The starting design is a 64-residue helical minibinder set against an acetyltransferase (GNAT) domain-containing protein from Carnobacteriaceae.

Target sequence: MENILLYPVQERKDLPKILEIQKEAFKQFYLKYRDKETSPYKEILQDIERKFAMANSRYYLIQVNFINVGFIRIITNRNKSAARISPMAILPQFENRGYGKQAIYDIESRFPTIKEWNLDTIKQETKLINFYLDLGYKCLDKEVVIHKGMHISYFRKTIQ

Starting binder sequence: MPPLDEEVFAILRELKRIFSAKQGATTLGEIEFYVLNVIPPDDPGAQLYARFRRRLEERARAAR

The predicted pose of the binder on its target:
């Protein structure tokens, strides 16, 4: 199993790469759930540019042997005590190789002041649910029903 | 919990309009994170988010 590296995105010229990865990674979920109002697949370059420009928002490319296999974005509060993974995307052809797990471990270790990590995912995607549970995230007692067959579950990891 | 209806979707669209313009937040999870961790509680967007959550909870109780 090859190790990933996280590379901070520092230049606007790299944002089309983020959008391309996001569209490829979320297309399968959009086609399955037809979620026009909430799907990352529907975002455009302007959305990514706006997120990149925010001081509390950080994009990282996930690379293996100089190949972009995904990205992870986090947003933080002002004192960097809490964060949200928002989102993580692994390209479908690179799934099930441990790259997402490595990316989560790496990002958590880069921000030791952050004691609370938050995210949400589709409840019906049991592999994603189990993935975050195995990483020590706990399912919160809340969810949003987008429509029949698509629920959003919320997860939190607290670091002591 | 019942699916979102048109009234709740209308509030969601307004939340997305407000938060995307100010914070670049485009999803419910992003909006919630900003409300709970970043913006002041008296912000109009935080108040609208609180209304959204109350409507979801009311609908869930009514569906039981």
């Amino acid at each position: 199993m090859e190790n990933i590296l996280l590379y901070p995105v520092q230049e606007r010229k790299d944002l089309p790469k983020i959008l391309e990865i996001q569209k490829e990674a979320f297309k399968q979920f959009y086609l399955k759930y037809r979620d026009k109002e909430t799907s990352p697949y529907k975002e455009i370059l302007q959305d990514i540019e706006r997120k990149f420009a925010m001081a509390n928002s950080r994009y990282y490319l996930i690379q293996v042997n100089f190949i972009n296999v995904g990205f992870i974005r986090i947003i933080t509060n002002r004192n960097k005590s809490a964060a949200r993974i928002s989102p993580m995307a692994i390209l479908p052809q690179f799934e099930n190789r441990g790259y997402g797990k490595q990316a989560i471990y790496d990002i958590e270790s880069r921000f030791p002041t952050i004691k609370e990590w938050n995210l949400d995912t589709i409840k019906q995607e049991t592999k994603l649910i189990n993935f975050y549970l195995d990483l020590g995230y706990k399912c919160l007692d809340k969810e949003v029903v987008i429509h029949k067959g698509m629920h959003i579950s919320y997860f939190r990891k607290t670091i002591q | 919990m019942p699916p979102l209806d048109e009234e709740v979707f209308a509030i969601l669209r307004e939340l997305k309009r407000i938060f995307s313009a100010k914070q670049g937040a485009t999803t419910l999870g992003e909006i919630e994170f900003y409300v709970l961790n970043v913006i002041p509680p008296d912000d109009p967007g935080a108040q609208l988010y609180a209304r959204f959550r109350r409507r979801l909870e009311e609908r869930a109780r009514a569906a039981r």

The binder's N-terminal loop lies along the target strand bearing Val145 and Ile146, and its first helix faces the target's Glu37. Thr26, in the following loop, hydrogen-bonds to the target's Glu43 and Lys51. From the second helix, Glu30 and Glu32 reach basic target side chains, Phe33 rests on the target's sheet, and Tyr34 meets the target's Asn56.

Nothing here is measured experimentally: all structures and binding effects are computational predictions. Each trial makes substitutions in the incumbent, the best binder so far, and is judged against it.

## Trial 1: L4K+Y34F

For the L4K+Y34F variant, predicted affinity declines. Lys4 loses the hydrophobic contact that leucine makes with the target's Ile146. Phe34 still touches the target's Asn56 and Ile75 but, lacking a hydroxyl, cannot hydrogen-bond to Asn56. Either loss could be responsible, and the starting design remains the incumbent.

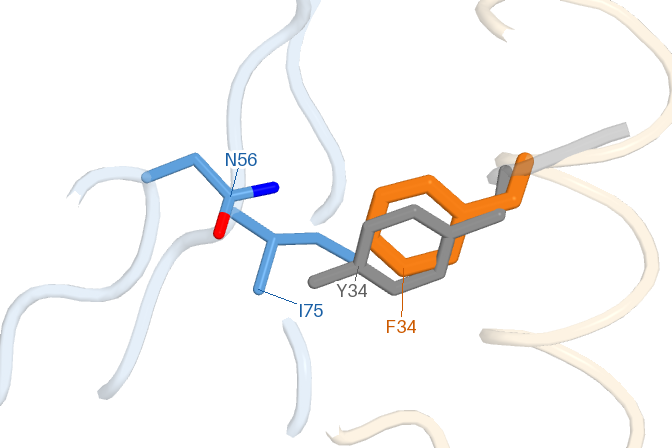
Y34F beside the target's Asn56 and Ile75, with the old side chain gray, the new one orange and target residues blue. In every panel, a dashed line is a polar contact in that particular model; only those that persist from model to model count as bonds in the text.

## Trial 2: Q23Y+N37Q

The affinity prediction for Q23Y+N37Q is an improvement over the incumbent. Asn37 only grazes the target's Asn77, Ala82 and Glu116. Glutamine, one methylene longer, hydrogen-bonds to Asn77 and Glu116 and settles against Ala82, so added reach is a plausible explanation. Binder position 23 skims the target's Met54 before and after. Both substitutions are carried forward.

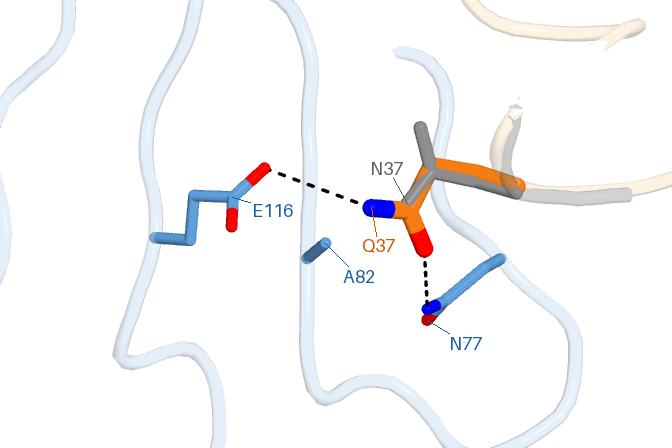
N37Q with the target's Asn77, Ala82 and Glu116.

## Trial 3: K22R+Y23Q

With K22R+Y23Q, modelled binding comes out weaker than for the incumbent. Both binder positions merely brush the target's Met54, with old or new side chains, so the contacts do not explain the decline. Tyr23 may contribute something, but the accompanying K22R leaves that open. Lys22 and Tyr23 stay.

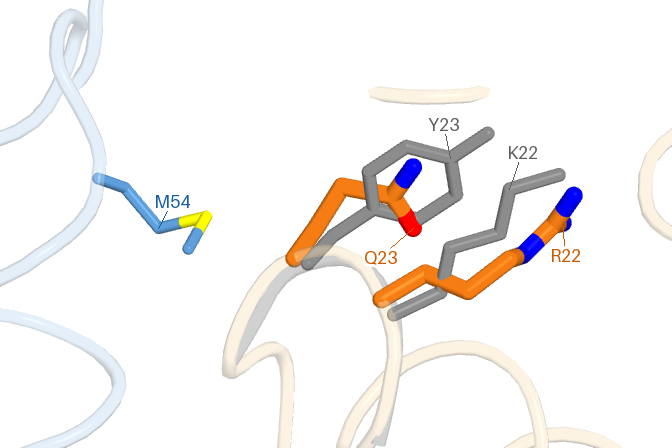
K22R and Y23Q near the target's Met54.

## Trial 4: A21D+F33M

The A21D+F33M variant is predicted to be a much weaker binder than the incumbent. The binder's Phe33 covers the target's Ile75, Thr76, Ala82, Ala83 and Arg84. Methionine keeps most of these partners but trades Ala82 for Asn77, while the binder's Gln37 and Glu30 lose their packing against Ala82 and Arg84, respectively. A flexible chain may fill this site less well than a flat ring. Asp21, like alanine, hardly reaches the target's Arg50. Neither substitution is kept.

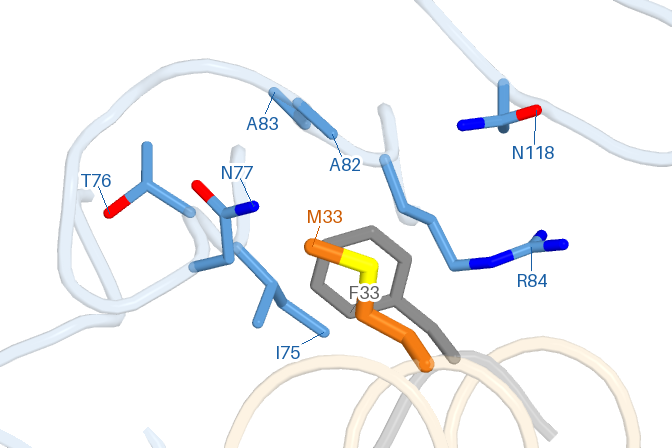
F33M among the target's Ile75, Asn77, Ala82, Ala83 and Arg84.

## Trial 5: F33I+R53Y

The F33I+R53Y variant's predicted affinity falls sharply. The complex cannot be modelled reliably, so there are no new contacts to read. In the incumbent, Arg53 is only on the fringe of the target's Lys142 and Val144, whereas Phe33 is well seated. Suspicion therefore falls on isoleucine, which is hydrophobic but shorter and branched near the backbone. The incumbent stands.

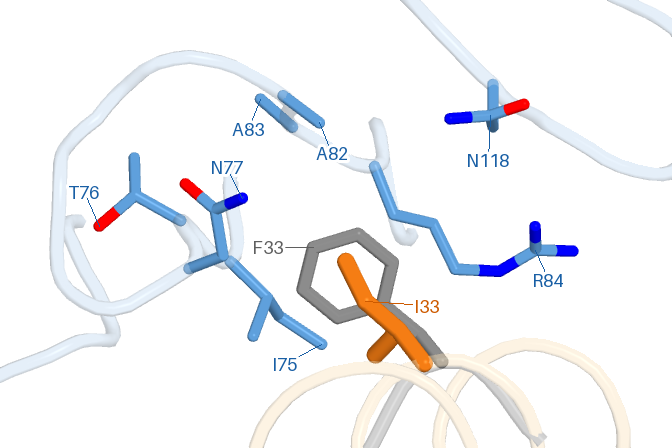
F33I with the target's Ile75, Thr76, Ala82, Ala83 and Arg84.

## Trial 6: P3H+F33L

Following P3H+F33L, computed affinity drops far below the incumbent's. Again the binder's placement is uncertain. The variant gives up both Pro3, which lies against the target's Val145 and His147, and the ring of Phe33. Their effects cannot be separated, but leucine's failure alongside methionine and isoleucine suggests that hydrophobicity alone is insufficient at position 33. Both substitutions are dropped.

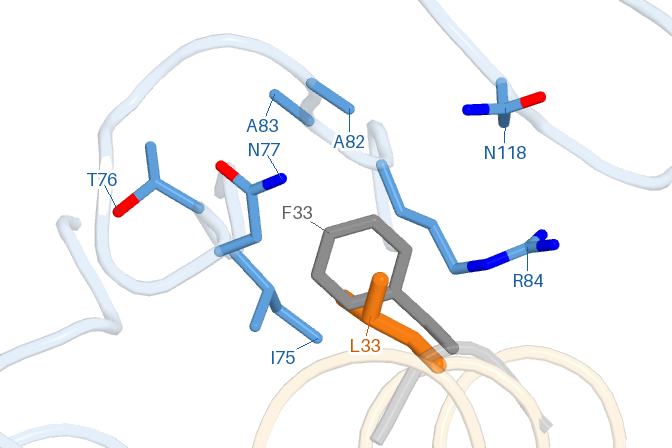
F33L with the target's Ile75, Thr76, Ala82, Ala83 and Arg84.

## Trial 7: L4F+K16E

For L4F+K16E, predicted affinity declines. In the incumbent, Leu4 touches the target's Val144 and Ile146 and forms a backbone hydrogen bond with Val145; Phe4 here keeps only Val144. The binder's Lys16 donates a hydrogen bond to the backbone of the target's Glu37. Glutamate cannot do that, and it brings a negative charge close to that acidic residue. Either change could cost binding, and the incumbent is retained.

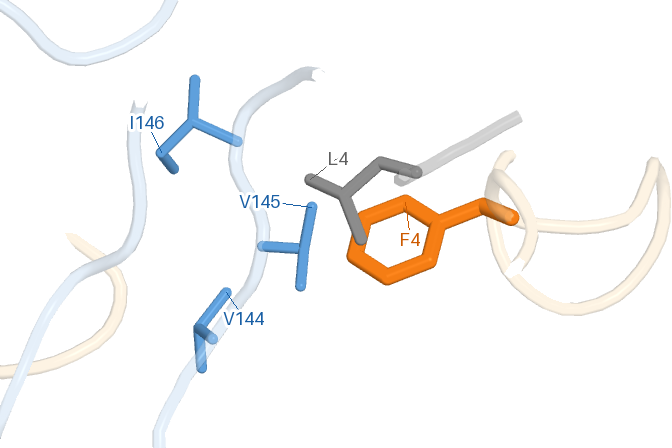
L4F beside the target's Val144, Val145 and Ile146.

## Trial 8: Y34F+V38A

The affinity prediction for Y34F+V38A is a steep decline from the incumbent. Phe34 touches the target's Met54, Asn56 and Ile75, but once more the hydrogen bond to Asn56 is gone. Alanine at binder position 38 loses valine's contact with the target's Asn77, and the binder's Met1 leaves the target's Val145. Trimming two neighbors on one helix face probably loosens the fit, and neither change is kept.

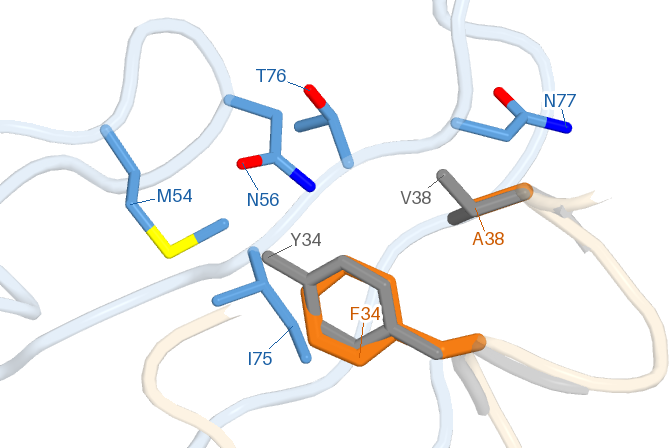
Y34F and V38A with the target's Met54, Asn56, Ile75 and Asn77.

## Trial 9: M1I+L36Q

With M1I+L36Q, modelled binding comes out stronger than for the incumbent. Ile1 preserves methionine's contact with the target's Val145. Gln36 comes just within reach of the target's Lys142, where leucine has no lasting partner. The clearest change is indirect: the binder's Glu32 now lies against the target's Tyr154 and hydrogen-bonds to it. That may explain the gain, though neither substitution can be singled out. This variant becomes the incumbent.

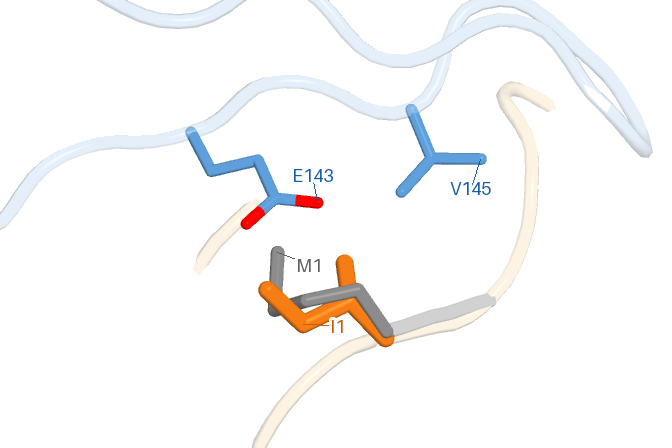
M1I beside the target's Glu143 and Val145.

## Trial 10: S20Y+T26V

The S20Y+T26V variant is predicted to be a weaker binder than the incumbent. Where serine scarcely meets the target's Arg50, Tyr20 leans on Arg50 and Asp47 and hydrogen-bonds to Asp47 and the Gln46 backbone. Val26, however, has threonine's shape without its hydroxyl, and loses the hydrogen bonds to the target's Glu43 and Lys51. The binder's Glu32 also parts from the target's Tyr154. These losses apparently outweigh the new contacts, so Ser20 and Thr26 stay.

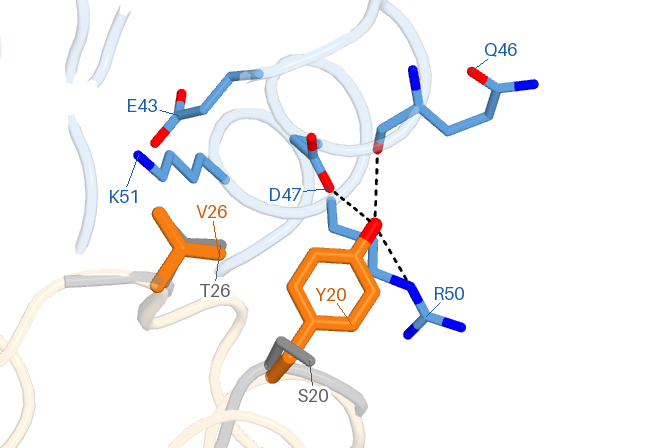
S20Y and T26V with the target's Glu43, Gln46, Asp47, Arg50 and Lys51.

## Trial 11: P3S+E30H

The P3S+E30H variant's predicted affinity decreases greatly, and no dependable binding arrangement emerges. The incumbent's Glu30 forms salt bridges with the target's Lys51 and Arg73, hydrogen-bonds to Ser86 and lies against Arg84. Histidine offers this basic cluster no negative charge, a likely cause, although serine also removes the Pro3 ring that touches the target's Val145. The incumbent is unchanged.

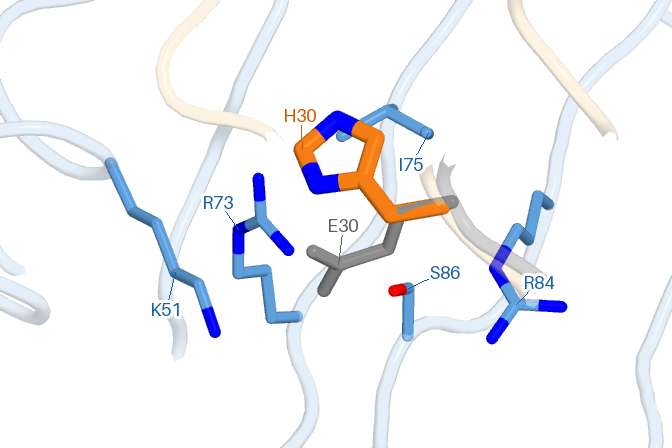
E30H among the target's Lys51, Arg73, Arg84 and Ser86.

## Trial 12: L4F+E7R

Following L4F+E7R, computed affinity rises above the incumbent's. Phe4 now spans the target's Val144, Val145 and Ile146, keeping the backbone hydrogen bond to Val145 and adding one to Ile146. The binder's Phe9 also reaches Ile146, while its Leu28 leaves Val144. Position 7 has no persistent target contact as glutamate or arginine.

The closer pairing with the strand is a plausible source of the gain. Since L4F fares worse alongside K16E in trial 7, any benefit seems to depend on context. Both substitutions enter the incumbent.

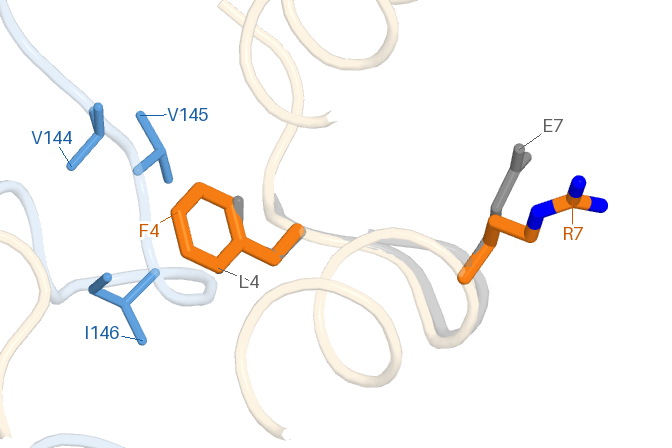
L4F along the target's Val144, Val145 and Ile146.

## Trial 13: P3E+F4L

For P3E+F4L, predicted affinity declines steeply. Glu3 loses proline's contact with the target's His147, and Leu4 retains none of phenylalanine's packing or backbone hydrogen bonds. The binder's Ile1 and Glu32 also let go of the target's Glu143 and Tyr154, respectively. Leucine engages this strand in earlier designs, so replacing the rigid proline with a charged residue may help release the loop. Pro3 and Phe4 stay.

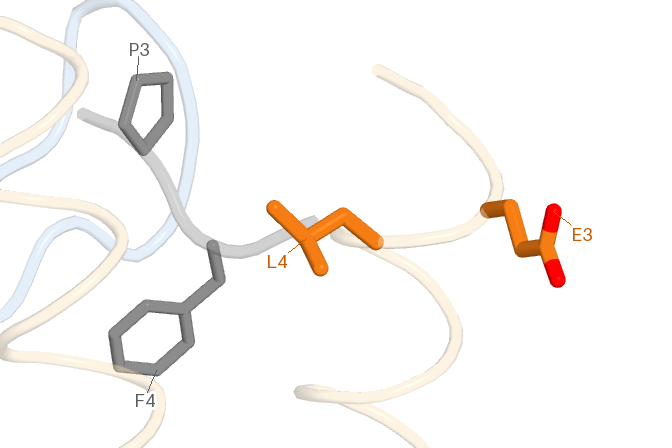
P3E and F4L, with the old binder superimposed on the new pose and no target residue near enough to draw.

## Trial 14: E32K+F33L

The affinity prediction for E32K+F33L is a large decline from the incumbent, with no trustworthy model of the complex. The binder's Glu32 pairs with the target's Lys142 and hydrogen-bonds to Tyr154, so lysine would be expected to turn attraction into repulsion. Because F33L also appears in an earlier heavy loss, the cost of the charge reversal itself is unknown. Neither is adopted.

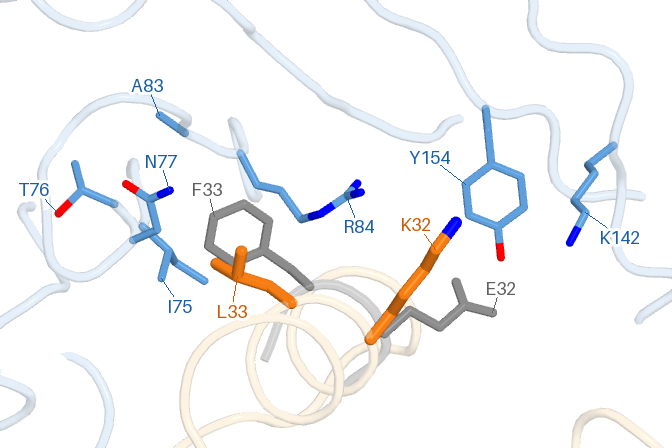
E32K and F33L with the target's Ile75, Ala83, Arg84, Lys142 and Tyr154.

## Trial 15: R13N+A21Y

With R13N+A21Y, modelled binding comes out weaker than for the incumbent. The binder's Arg13 lies along the target's Glu37 and forms a salt bridge with it; the shorter, neutral asparagine manages only a hydrogen bond. Tyr21, despite its bulk, remains as marginal to the target's Arg50 as alanine. The lost charge pair is the likelier explanation, and the incumbent stands.

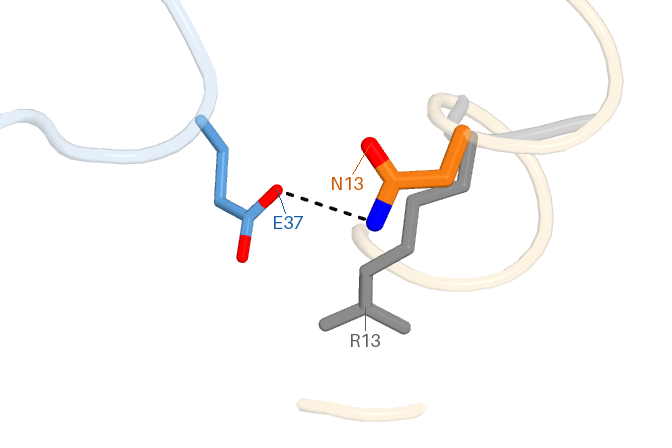
R13N facing the target's Glu37.

## Trial 16: Y23W+Y49E

The Y23W+Y49E variant is predicted to bind about as well as the incumbent. Tyr23 by now rests against the target's Met54, and tryptophan does the same, suggesting that either ring suits this sulfur-bearing side chain. Glu49 loses only tyrosine's glancing contact with the target's Lys142. With no gain, the incumbent is retained.

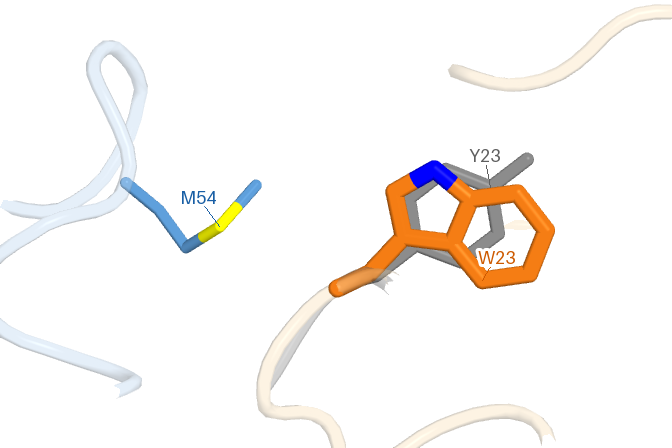
Y23W against the target's Met54.

## Trial 17: K22V+T26E

The K22V+T26E variant's predicted affinity falls sharply. Glu26 gains a salt bridge with the target's Arg50, but forfeits threonine's hydrogen bonds to Glu43 and Lys51 and sits near the like-charged Asp47. Together with trial 10, this suggests that the mixed-charge patch prefers a small hydroxyl side chain, able to both donate and accept. Binder position 22 still only skims the target's Met54. Both substitutions are discarded.

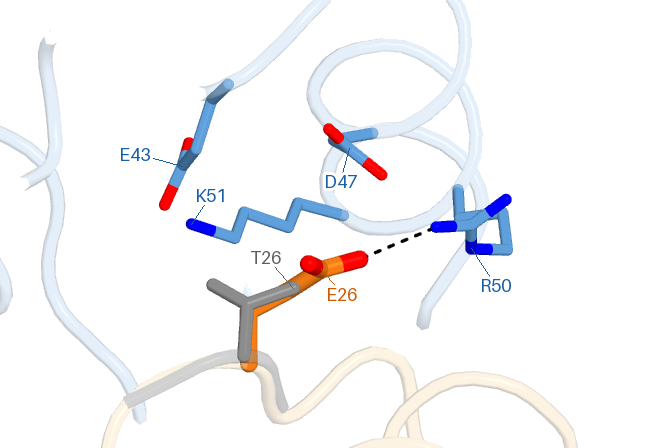
T26E among the target's Glu43, Asp47, Arg50 and Lys51.

## Trial 18: I1R+F33M

Following I1R+F33M, computed affinity drops far below the incumbent's, and the binder cannot be placed with confidence. Arginine replaces the compact Ile1, which touches the target's Glu143 and Val145, and methionine again removes the Phe33 ring. Every replacement of Phe33 accompanies a large predicted loss, a persuasive pattern even though none is tested alone. The incumbent stays.

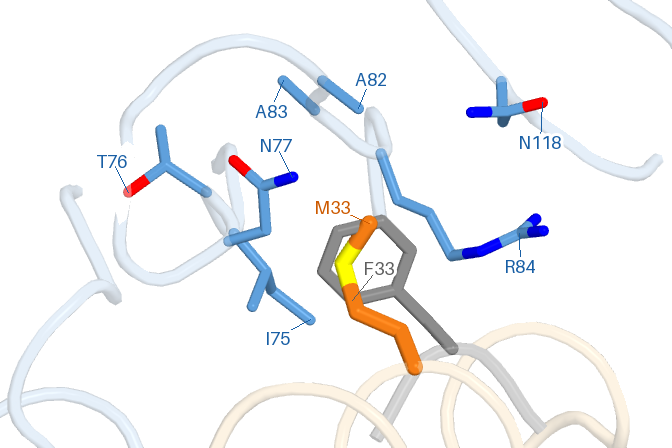
F33M with the target's Ile75, Thr76, Ala82, Ala83 and Arg84.

## Trial 19: G24W+Y34N

For G24W+Y34N, predicted affinity declines greatly. Trp24 reaches the target's Arg50 and Met54, where glycine makes only faint contact with Arg50 and Lys51. Asn34, however, loses tyrosine's hold on the target's Asn56 and Ile75, presumably because it is too short. The binder's Thr26 and Glu30 also lose packing against the target's Asp47 and Arg84, perhaps because a bulky residue disturbs the loop. Neither substitution is kept.

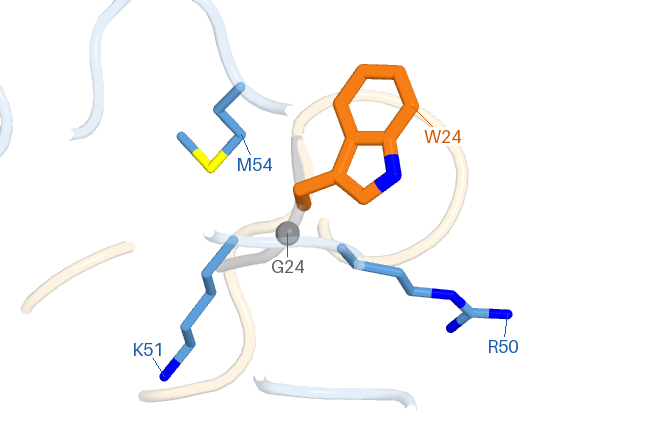
G24W with the target's Arg50, Lys51 and Met54.

## The final design and what the target favors

The best design is the one from trial 12, carrying M1I+L4F+E7R+Q23Y+L36Q+N37Q. It is predicted to bind far better than the starting design, and its interface is modelled with confidence.

Final binder sequence: IPPFDERVFAILRELKRIFSAKYGATTLGEIEFYVQQVIPPDDPGAQLYARFRRRLEERARAAR

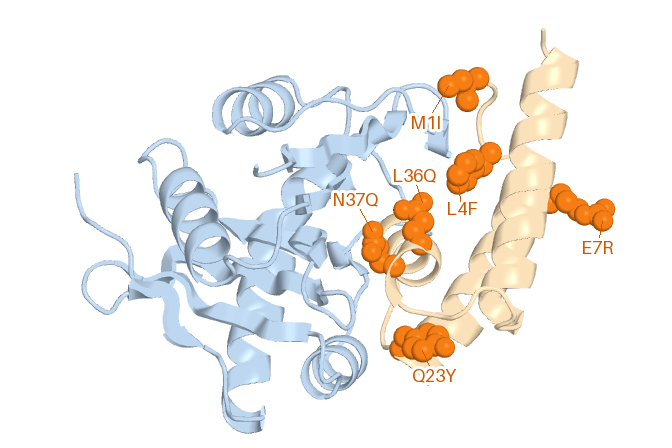
The final complex, with the target pale blue, the binder pale orange and side chains that differ from the start as orange spheres.

Because substitutions come in pairs, the preferences of individual positions are inferences. The predictions favor a second helix with Phe33 on the target's sheet around Ile75 and Ala83, Glu30 between the target's Lys51 and Arg73, and Glu32 beside its Lys142 and Tyr154. They also favor polar side chains with enough reach: Tyr34 for the target's Asn56, and Gln37 for its Asn77 and Glu116.

Around that core, they favor a nonpolar N-terminus, with Ile1, Pro3 and Phe4 following the target from Glu143 to His147. The binder's Arg13 and Lys16 supply positive charge near the target's Glu37, Thr26 offers a hydroxyl to its Glu43 and Lys51, and an aromatic ring at binder position 23 suits its Met54.

The predictions argue against nonaromatic replacements for Phe33, removing the hydroxyls of Thr26 or Tyr34, replacing Pro3 with polar residues, and neutralizing or reversing paired charges. New contacts from bulky residues at the edge do not appear to repay the loss of established hydrogen bonds.